The target is a TonB-dependent receptor from Flectobacillus sp. BAB-3569, possibly just one domain of it.

Target sequence: MASIPSENPHVFMKKILYIWISIVTLMAQNALAQGQVVSGVVTGGKEALPGVAVFEKGRSTNGTLTDAKGFFKITLKGQSNTLVFRSLGFKQQEVSVAGRSTVNVTLEDEDKSLDEVVVIGYGQQKKSP

Starting minibinder: SDEELEAFKDKGVALAKKVVKEKGKKEARKLLKEIVEKYAKEKGYSENMAKAVYQEGLWRLKKALKND

Computed backbone of the complex, before any changes:
């Protein structure tokens, strides 16, 4: 940078313009990535989970459901690149897609919390993971 | 909008929770399904999106009942 103004002031200004154009171009690339399609299979333990709610984080109006084989397919519309998985009886899970088009997710059984409530009521250990 | 849907989910779960106390969990789930289907039809959601909203509603309802 220090050598730039010695030749021509307009060369220095053009370098600033290049930096600005680069910033704008990077912002445009992010906008173009909004349409990424992500698919995968959701399992609970070793079994595929049908009926799992899959939502784009930050865009709750963008969601889908896993099918009978635990398969989902969703198009990302925002910038979070993160999916939220929710199913009755399981802990919610957030997964960063990180540019991948296929993401397989394993949900953890929430029955531990429900089992803890039942165990407290009866004083017994049951349904551990 | 995202905010509108979140508000709908909150109101729906609160109503369903009240119905659990009055008529039981089965009737509360039935009510939740009905209000989600009506809302989804009004907003033009796909069948999968409507089912996803319902599944999340059930998930939220279970959480709300666990805290009470």
């Amino acid at each position: 940078m220090a050598s730039i103004p010695s030749e021509n002031p307009h060369v220095f200004m053009k370098k600033i313009l290049y930096i600005w154009i680069s910033i704008v171009t990077l912002m445009a690339q992010n906008a173009l990535a909004q349409g990424q399609v992500v698919s995968g299979v959701v399992t609970g333990g070793k079994e595929a989970l049908p009926g799992v709610a899959v939502f784009e984080k930050g865009r709750s109006t963008n969601g889908t459901l896993t099918d009978a084989k635990g398969f989902f397919k969703i198009t990302l519309k925002g910038q979070s690149n993160t999916l939220v998985f929710r199913s009755l009886g399981f802990k919610q899970q957030e997964v960063s897609v990180a540019g991948r088009s296929t993401v397989n997710v394993t949900l953890e059984d929430e029955d531990k919390s429900l089992d803890e409530v039942v165990v407290i009521g009866y004083g017994q250990q049951k349904k551990s993971p | 909008s995202d905010e509108e849907l979140e508000a709908f989910k909150d109101k729906g779960v609160a109503l369903a929770k009240k119905v659990v106390k009055e008529k039981g969990k089965k009737e509360a789930r039935k009510l939740l399904k009905e209000i989600v289907e009506k809302y989804a039809k009004e907003k033009g959601y796909s069948e999968n999106m409507a089912k996803a909203v319902y599944q999340e509603g059930l998930w939220r309802l279970k959480k709300a009942l666990k805290n009470d």

All structures and effects on binding described here come from computation, and none has been measured.

## Trial 1: Q55E

The binder's Q55, on helix 3, rests against the target's G51 and A53. With glutamate there, the design is predicted to bind much more weakly and has no reliable pose, so the starting design remains the reference. The side chain keeps its size, which suggests that the problem is a negative charge on a nonpolar patch.

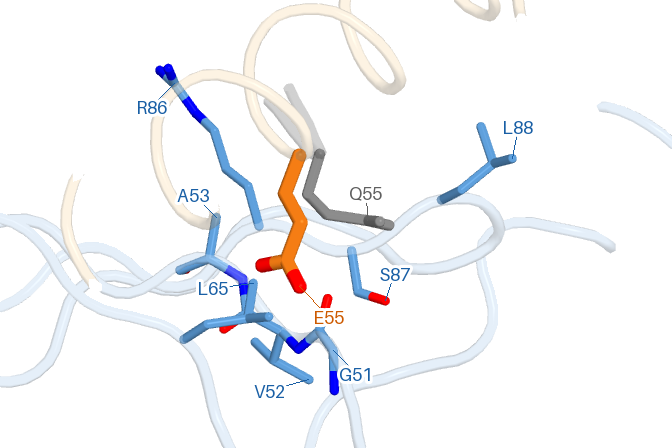
Q55E near target G51, A53 and L65, with the old side chain gray, the new one orange and target residues blue. In every panel, a dashed line is a polar contact in that particular model; only those that persist from model to model count as bonds in the text.

## Trial 2: W59H

W59, also on the binder's helix 3, lies against target R86, S87 and Q92 and hydrogen bonds to the backbone of F90. Histidine is predicted to bind far more weakly, with no dependable placement, and is dropped. Its small ring probably cannot cover the surface that tryptophan spans.

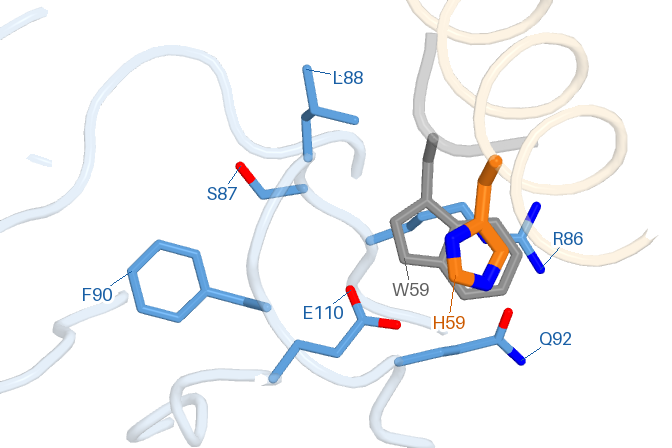
W59H with target R86, S87, F90 and Q92.

## Trial 3: L5N and M49H

On helix 1, the binder's L5 contacts target S60 and T61, while M49 on helix 3 contacts target F55, T61 and G63. Predicted binding is much weaker after the two substitutions, and no clear pose emerges. Both put polar groups where nonpolar side chains met the target, so either could be responsible. Neither is kept.

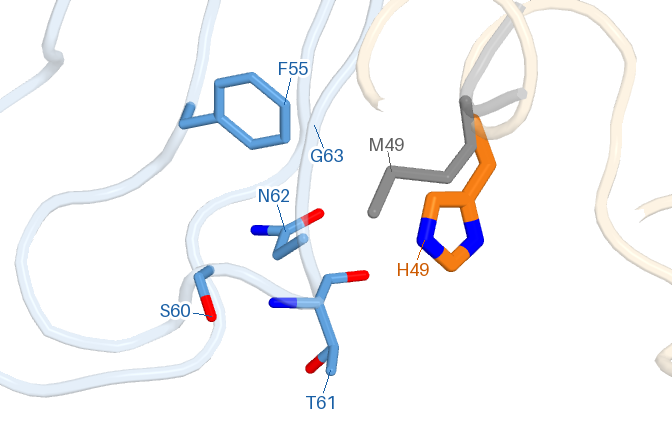
M49H beside target F55, T61 and G63.

## Trial 4: K9Y

The binder's K9, on helix 1, only grazes target F55 and S60. The tyrosine variant is predicted to bind more tightly and becomes the reference.

Y9 itself just brushes F55, so its own contacts do not explain the gain. Elsewhere, binder K66 forms a salt bridge with target E110, while the D2 backbone and E6 lose hydrogen bonds to target S60, and Q55 leaves target G51. A small shift in how the binder sits may be involved.

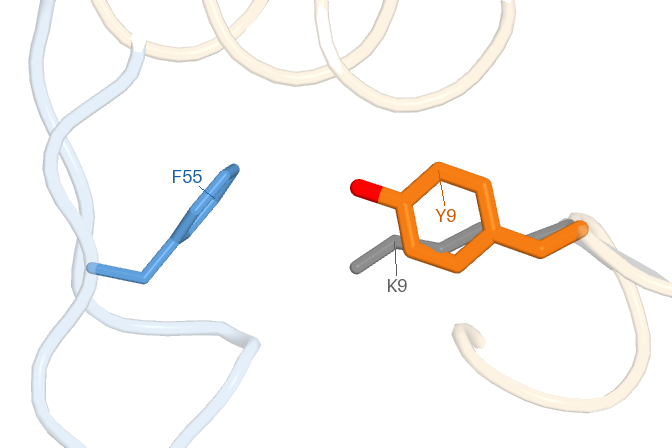
K9Y next to target F55.

## Trial 5: Q55M and K62R

In the reference, binder Q55 now touches target L65, and K62, further along helix 3, lies against target L88. Together the substitutions are predicted to give tighter binding, and both are carried forward.

M55 nestles against the target's A53, S87 and L88. R62 keeps the L88 contact and adds a salt bridge to target E110. A flexible, nonpolar side chain plausibly suits the patch that disfavored glutamate, and arginine can pack with its stem while pairing at its tip. This trial cannot divide the credit.

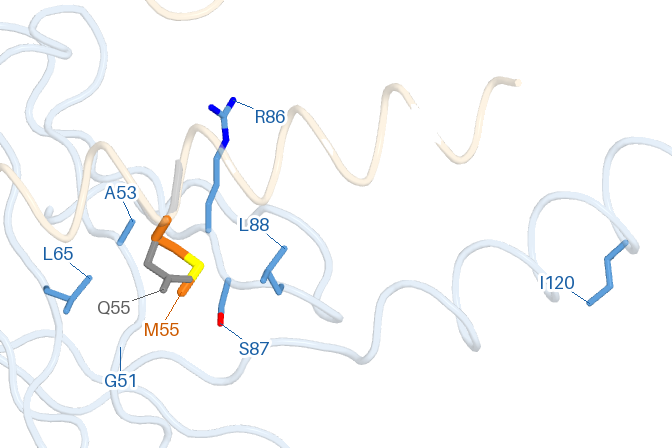
Q55M among target A53, L65, S87 and L88.

## Trial 6: G12A and E56D

Binder G12, on helix 1, has no lasting contact with the target. E56, on helix 3, leans on target F55 and R86 and forms a salt bridge with R86. The variant is predicted to bind about as tightly as the reference, which stays.

A12 remains out of contact, and the shorter D56 does what glutamate did, probably explaining the tie. Binder W59 hydrogen bonds to the target's F90 backbone, a contact absent from the current reference, while D2 loses a hydrogen bond to target T61.

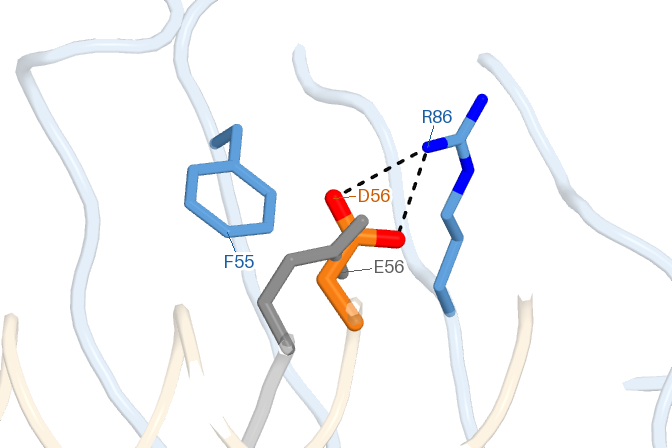
E56D with target F55 and R86.

## Trial 7: R60Y

The binder's R60, on helix 3, sits close to target R86, putting two positive charges side by side. With tyrosine, the design is predicted to bind much more weakly, has no trustworthy pose and is set aside. The contacts do not explain this, but they show that removing an apparent repulsion need not help.

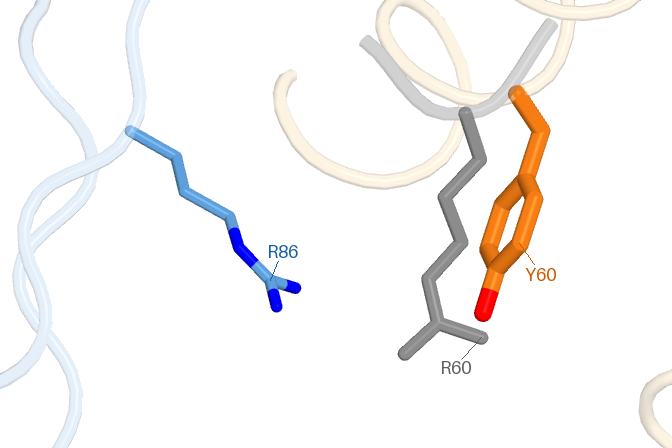
R60Y near target R86.

## Trial 8: G12A and K63Q

Neither G12 nor K63, which lies on the binder's helix 3, touches the target consistently. Predicted binding is essentially unchanged by the pair, so the reference stands. A12 still makes no contact and Q63 only skims target E110, apparently too little to matter.

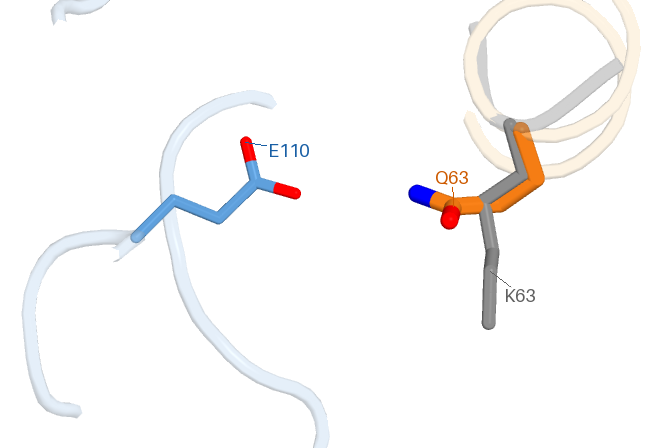
K63Q near target E110.

## Trial 9: Y9K and R62K

These substitutions restore two starting residues. Binder Y9 brushes target F55, and R62 contacts target L88 and pairs with E110. The reverted design is predicted to bind more weakly and is not adopted.

K9 grazes target S60, while K62 stays on L88 but pairs with target D111 instead. Binder D2 and E6 recover their hydrogen bonds to S60, and E6 also packs against it. These gains evidently do not compensate for losing the tyrosine, the arginine or both.

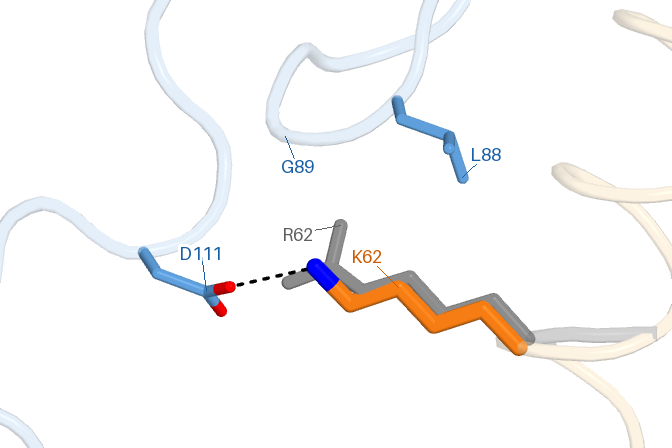
R62K with target L88 and D111.

## Trial 10: D2T, V53G and E56T

The binder's D2, early in helix 1, lies against target R59 and hydrogen bonds to the S60 and T61 backbone and the T61 side chain. Binder V53 lightly touches target F55, and E56 contacts F55 and pairs with R86. Much weaker binding is predicted, without a credible pose, and the reference is retained. Two useful carboxylates disappear and glycine may loosen helix 3, so there are several possible causes.

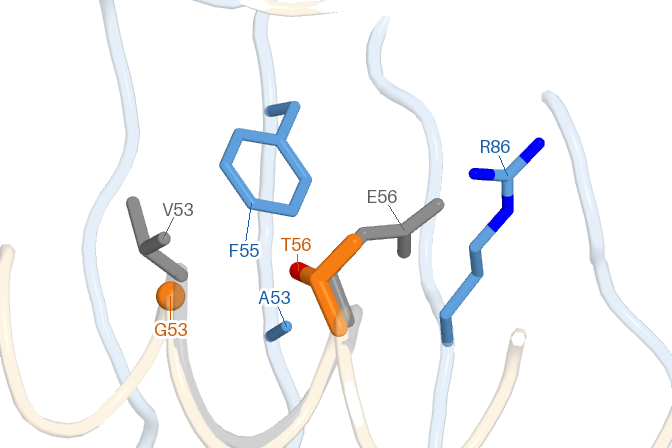
E56T and V53G near target A53, F55 and R86.

## Trial 11: D2Y and K63R

Binder D2 holds the target's R59 to T61 loop, whereas K63 has no regular partner. This variant is predicted to bind far more weakly, with its placement uncertain, and is discarded. D2Y is the likelier cause, since a bulky ring cannot reproduce aspartate's compact hydrogen bonding, though it is not tested alone.

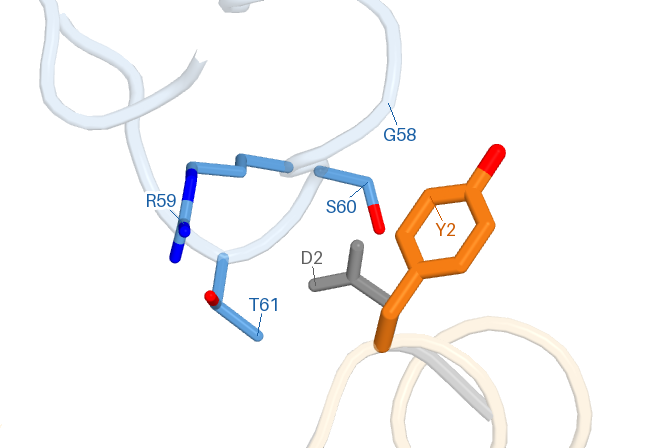
D2Y beside target R59, S60 and T61.

## Trial 12: N48K, A52P and W59R

All three sites are on the binder's helix 3. N48 skims target T64 and L65, A52 fits against target A53, F55 and T64, and W59 covers target R86, S87, L88 and Q92. The combination is predicted to bind much more weakly and yields no convincing pose, so it goes no further. Proline could distort the helix where it approaches the target closely, and arginine could be a poor replacement for the broad tryptophan ring.

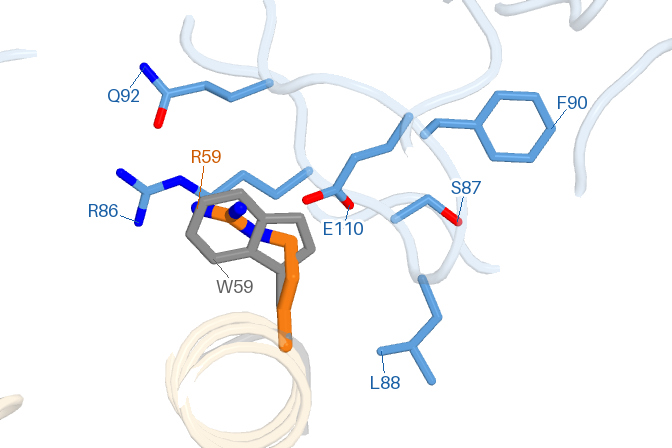
W59R among target R86, S87, L88 and Q92.

## Trial 13: Y9N, Y45K and R60K

Binder Y9 grazes target F55, the loop residue Y45 grazes target T61, and R60 neighbors target R86. The prediction is for far weaker binding with no settled pose, leaving the reference in place. Such light contacts say little about why. The tyrosines might support the binder's fold, or lysine might not stand in for R60 despite sharing its charge.

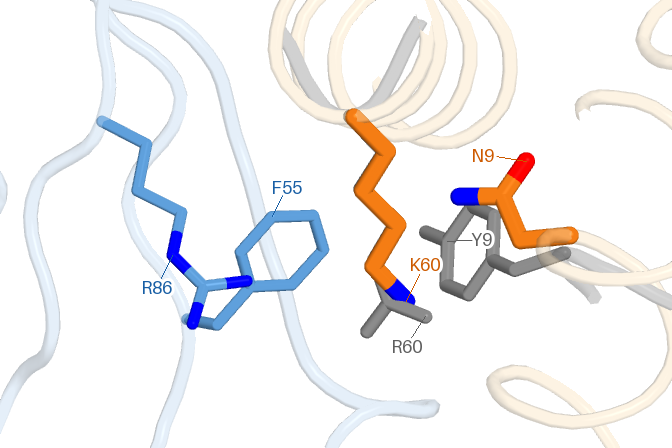
R60K and Y9N with target R86 and F55.

## Trial 14: G12A, E56D and K63Q

This trial merges the substitutions of trials 6 and 8. Binder G12 and K63 lack steady contacts, and E56 meets target F55 and R86. The triple variant is predicted to bind more tightly and takes over as the reference.

D56 no longer packs against R86 but keeps the salt bridge and the F55 contact. Q63 now hydrogen bonds to target E110, as do binder E6 to target S60 and W59 to the target's F90 backbone. A12 makes no contact, though alanine may steady helix 1. Since neither earlier pair helped, small effects probably add up here.

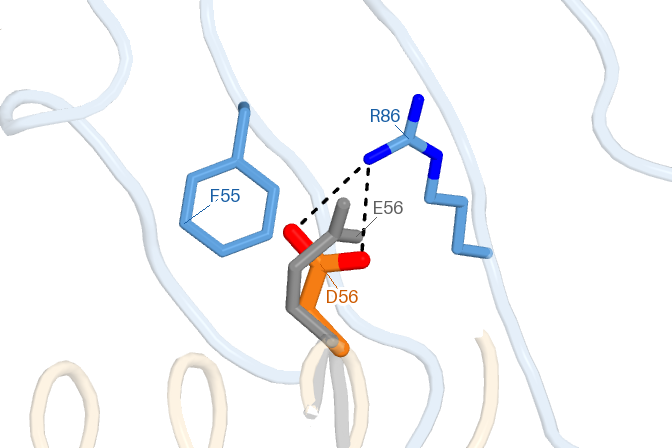
E56D facing target F55 and R86.

## Trial 15: W59R

Binder W59 currently rests on target R86 and Q92 and hydrogen bonds to the F90 backbone. Arginine alone is predicted to make binding much weaker, with no reliable pose, so tryptophan stays. As with histidine, the likely problem is loss of the large ring, here perhaps worsened by a positive charge beside R86.

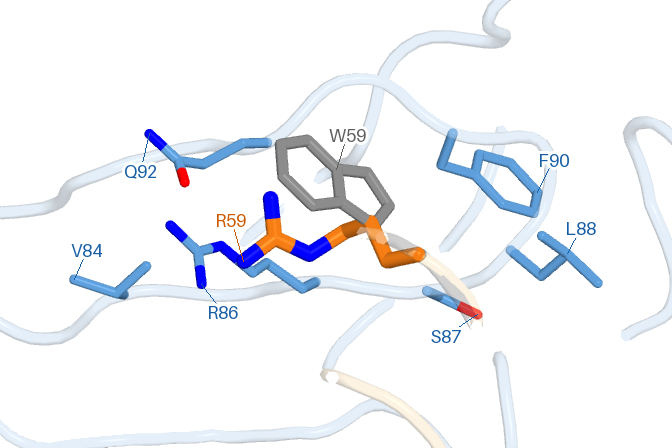
W59R with target R86, F90 and Q92.

## Trial 16: K51R and R60M

On helix 3, binder K51 lies along target L65, and R60 is near target R86. The pair is predicted to bind far more weakly, cannot be placed with confidence and is not kept. K51R may contribute, but every variant lacking R60 has fared badly, which hints at a role for this arginine that its contacts do not reveal.

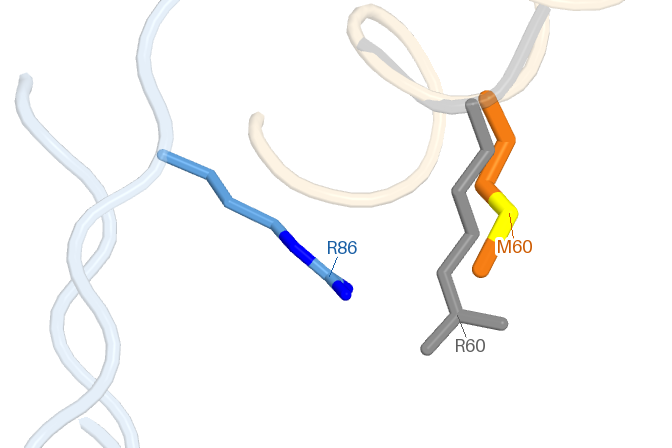
R60M near target R86.

## Trial 17: Y9K and R62K

The reversions of trial 9 are now made in the newer reference, where binder Y9 still brushes target F55 and R62 engages target L88 and E110. This time the design is predicted to bind about equally well, and the reference is unchanged.

K9 grazes F55 and S60 on the target, K62 keeps L88 without a salt bridge, and binder E6 gains packing against S60. The substitutions from trial 14 may cushion the loss, perhaps because Q63 offers another link to E110.

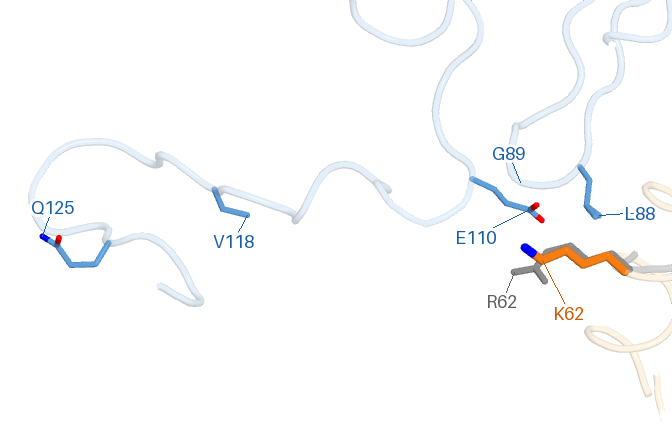
R62K with target L88 and E110.

## Trial 18: R29F, A52P and W59Y

Binder R29, on helix 2, makes no sustained target contact. A52 sits against target A53, F55 and T64, and W59 engages target R86, Q92 and the F90 backbone. The design is predicted to bind much more weakly, lacks a dependable pose and is dropped. Proline may disrupt helix 3, and tyrosine lacks tryptophan's ring NH and breadth, but the effects cannot be separated.

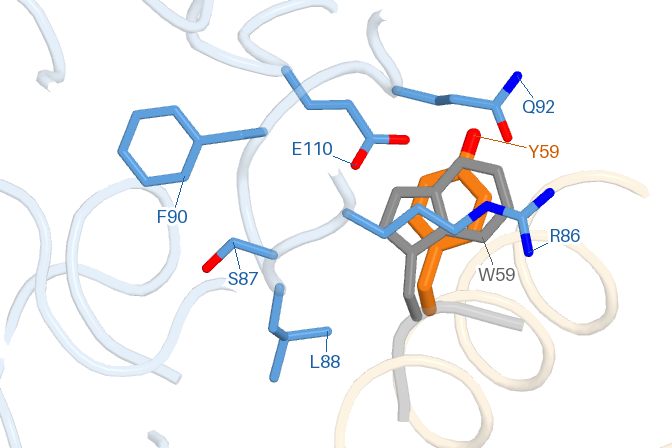
W59Y beside target R86, F90 and Q92.

## The final design

The best design comes from trial 14 and carries K9Y, G12A, Q55M, E56D, K62R and K63Q. It is predicted to bind much more tightly than the starting design, with a confidently modelled interface.

Final sequence: SDEELEAFYDKAVALAKKVVKEKGKKEARKLLKEIVEKYAKEKGYSENMAKAVYMDGLWRLRQALKND

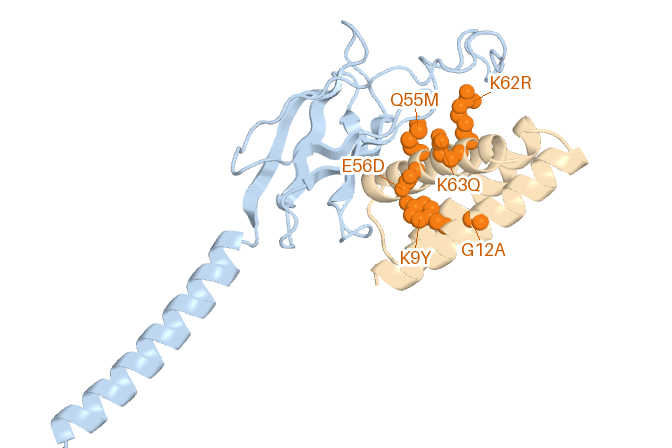
The final complex, with the target pale blue, the binder pale orange and side chains that differ from the start as orange spheres.

## What the target wants

The predictions favor an intact helix 3 laid across the target's strands, with a largely nonpolar center. Binder M49 and the small A52 meet target F55, M55 covers target A53, S87 and L88, and K51 and L58 pack against target L65 and L88, respectively. Tryptophan at binder position 59 is the clearest preference, since histidine and arginine each sharply weaken predicted binding on their own.

Around this center, the models favor an aspartate or glutamate at binder position 56 for target R86, and positive or hydrogen bonding side chains at 62, 63 and 66 for target E110. On helix 1, D2, L5 and E6 hold the target's R59 to T61 loop. The benefit of Y9 and R62 depends on the surrounding sequence, and A12, D56 and Q63 help as a set.

The predictions argue against a negative charge at binder position 55 and against replacing R60, however awkward its charge looks. Proline at 52, polar residues at 5 and 49, and loss of D2 also look risky, although they appear only alongside other substitutions.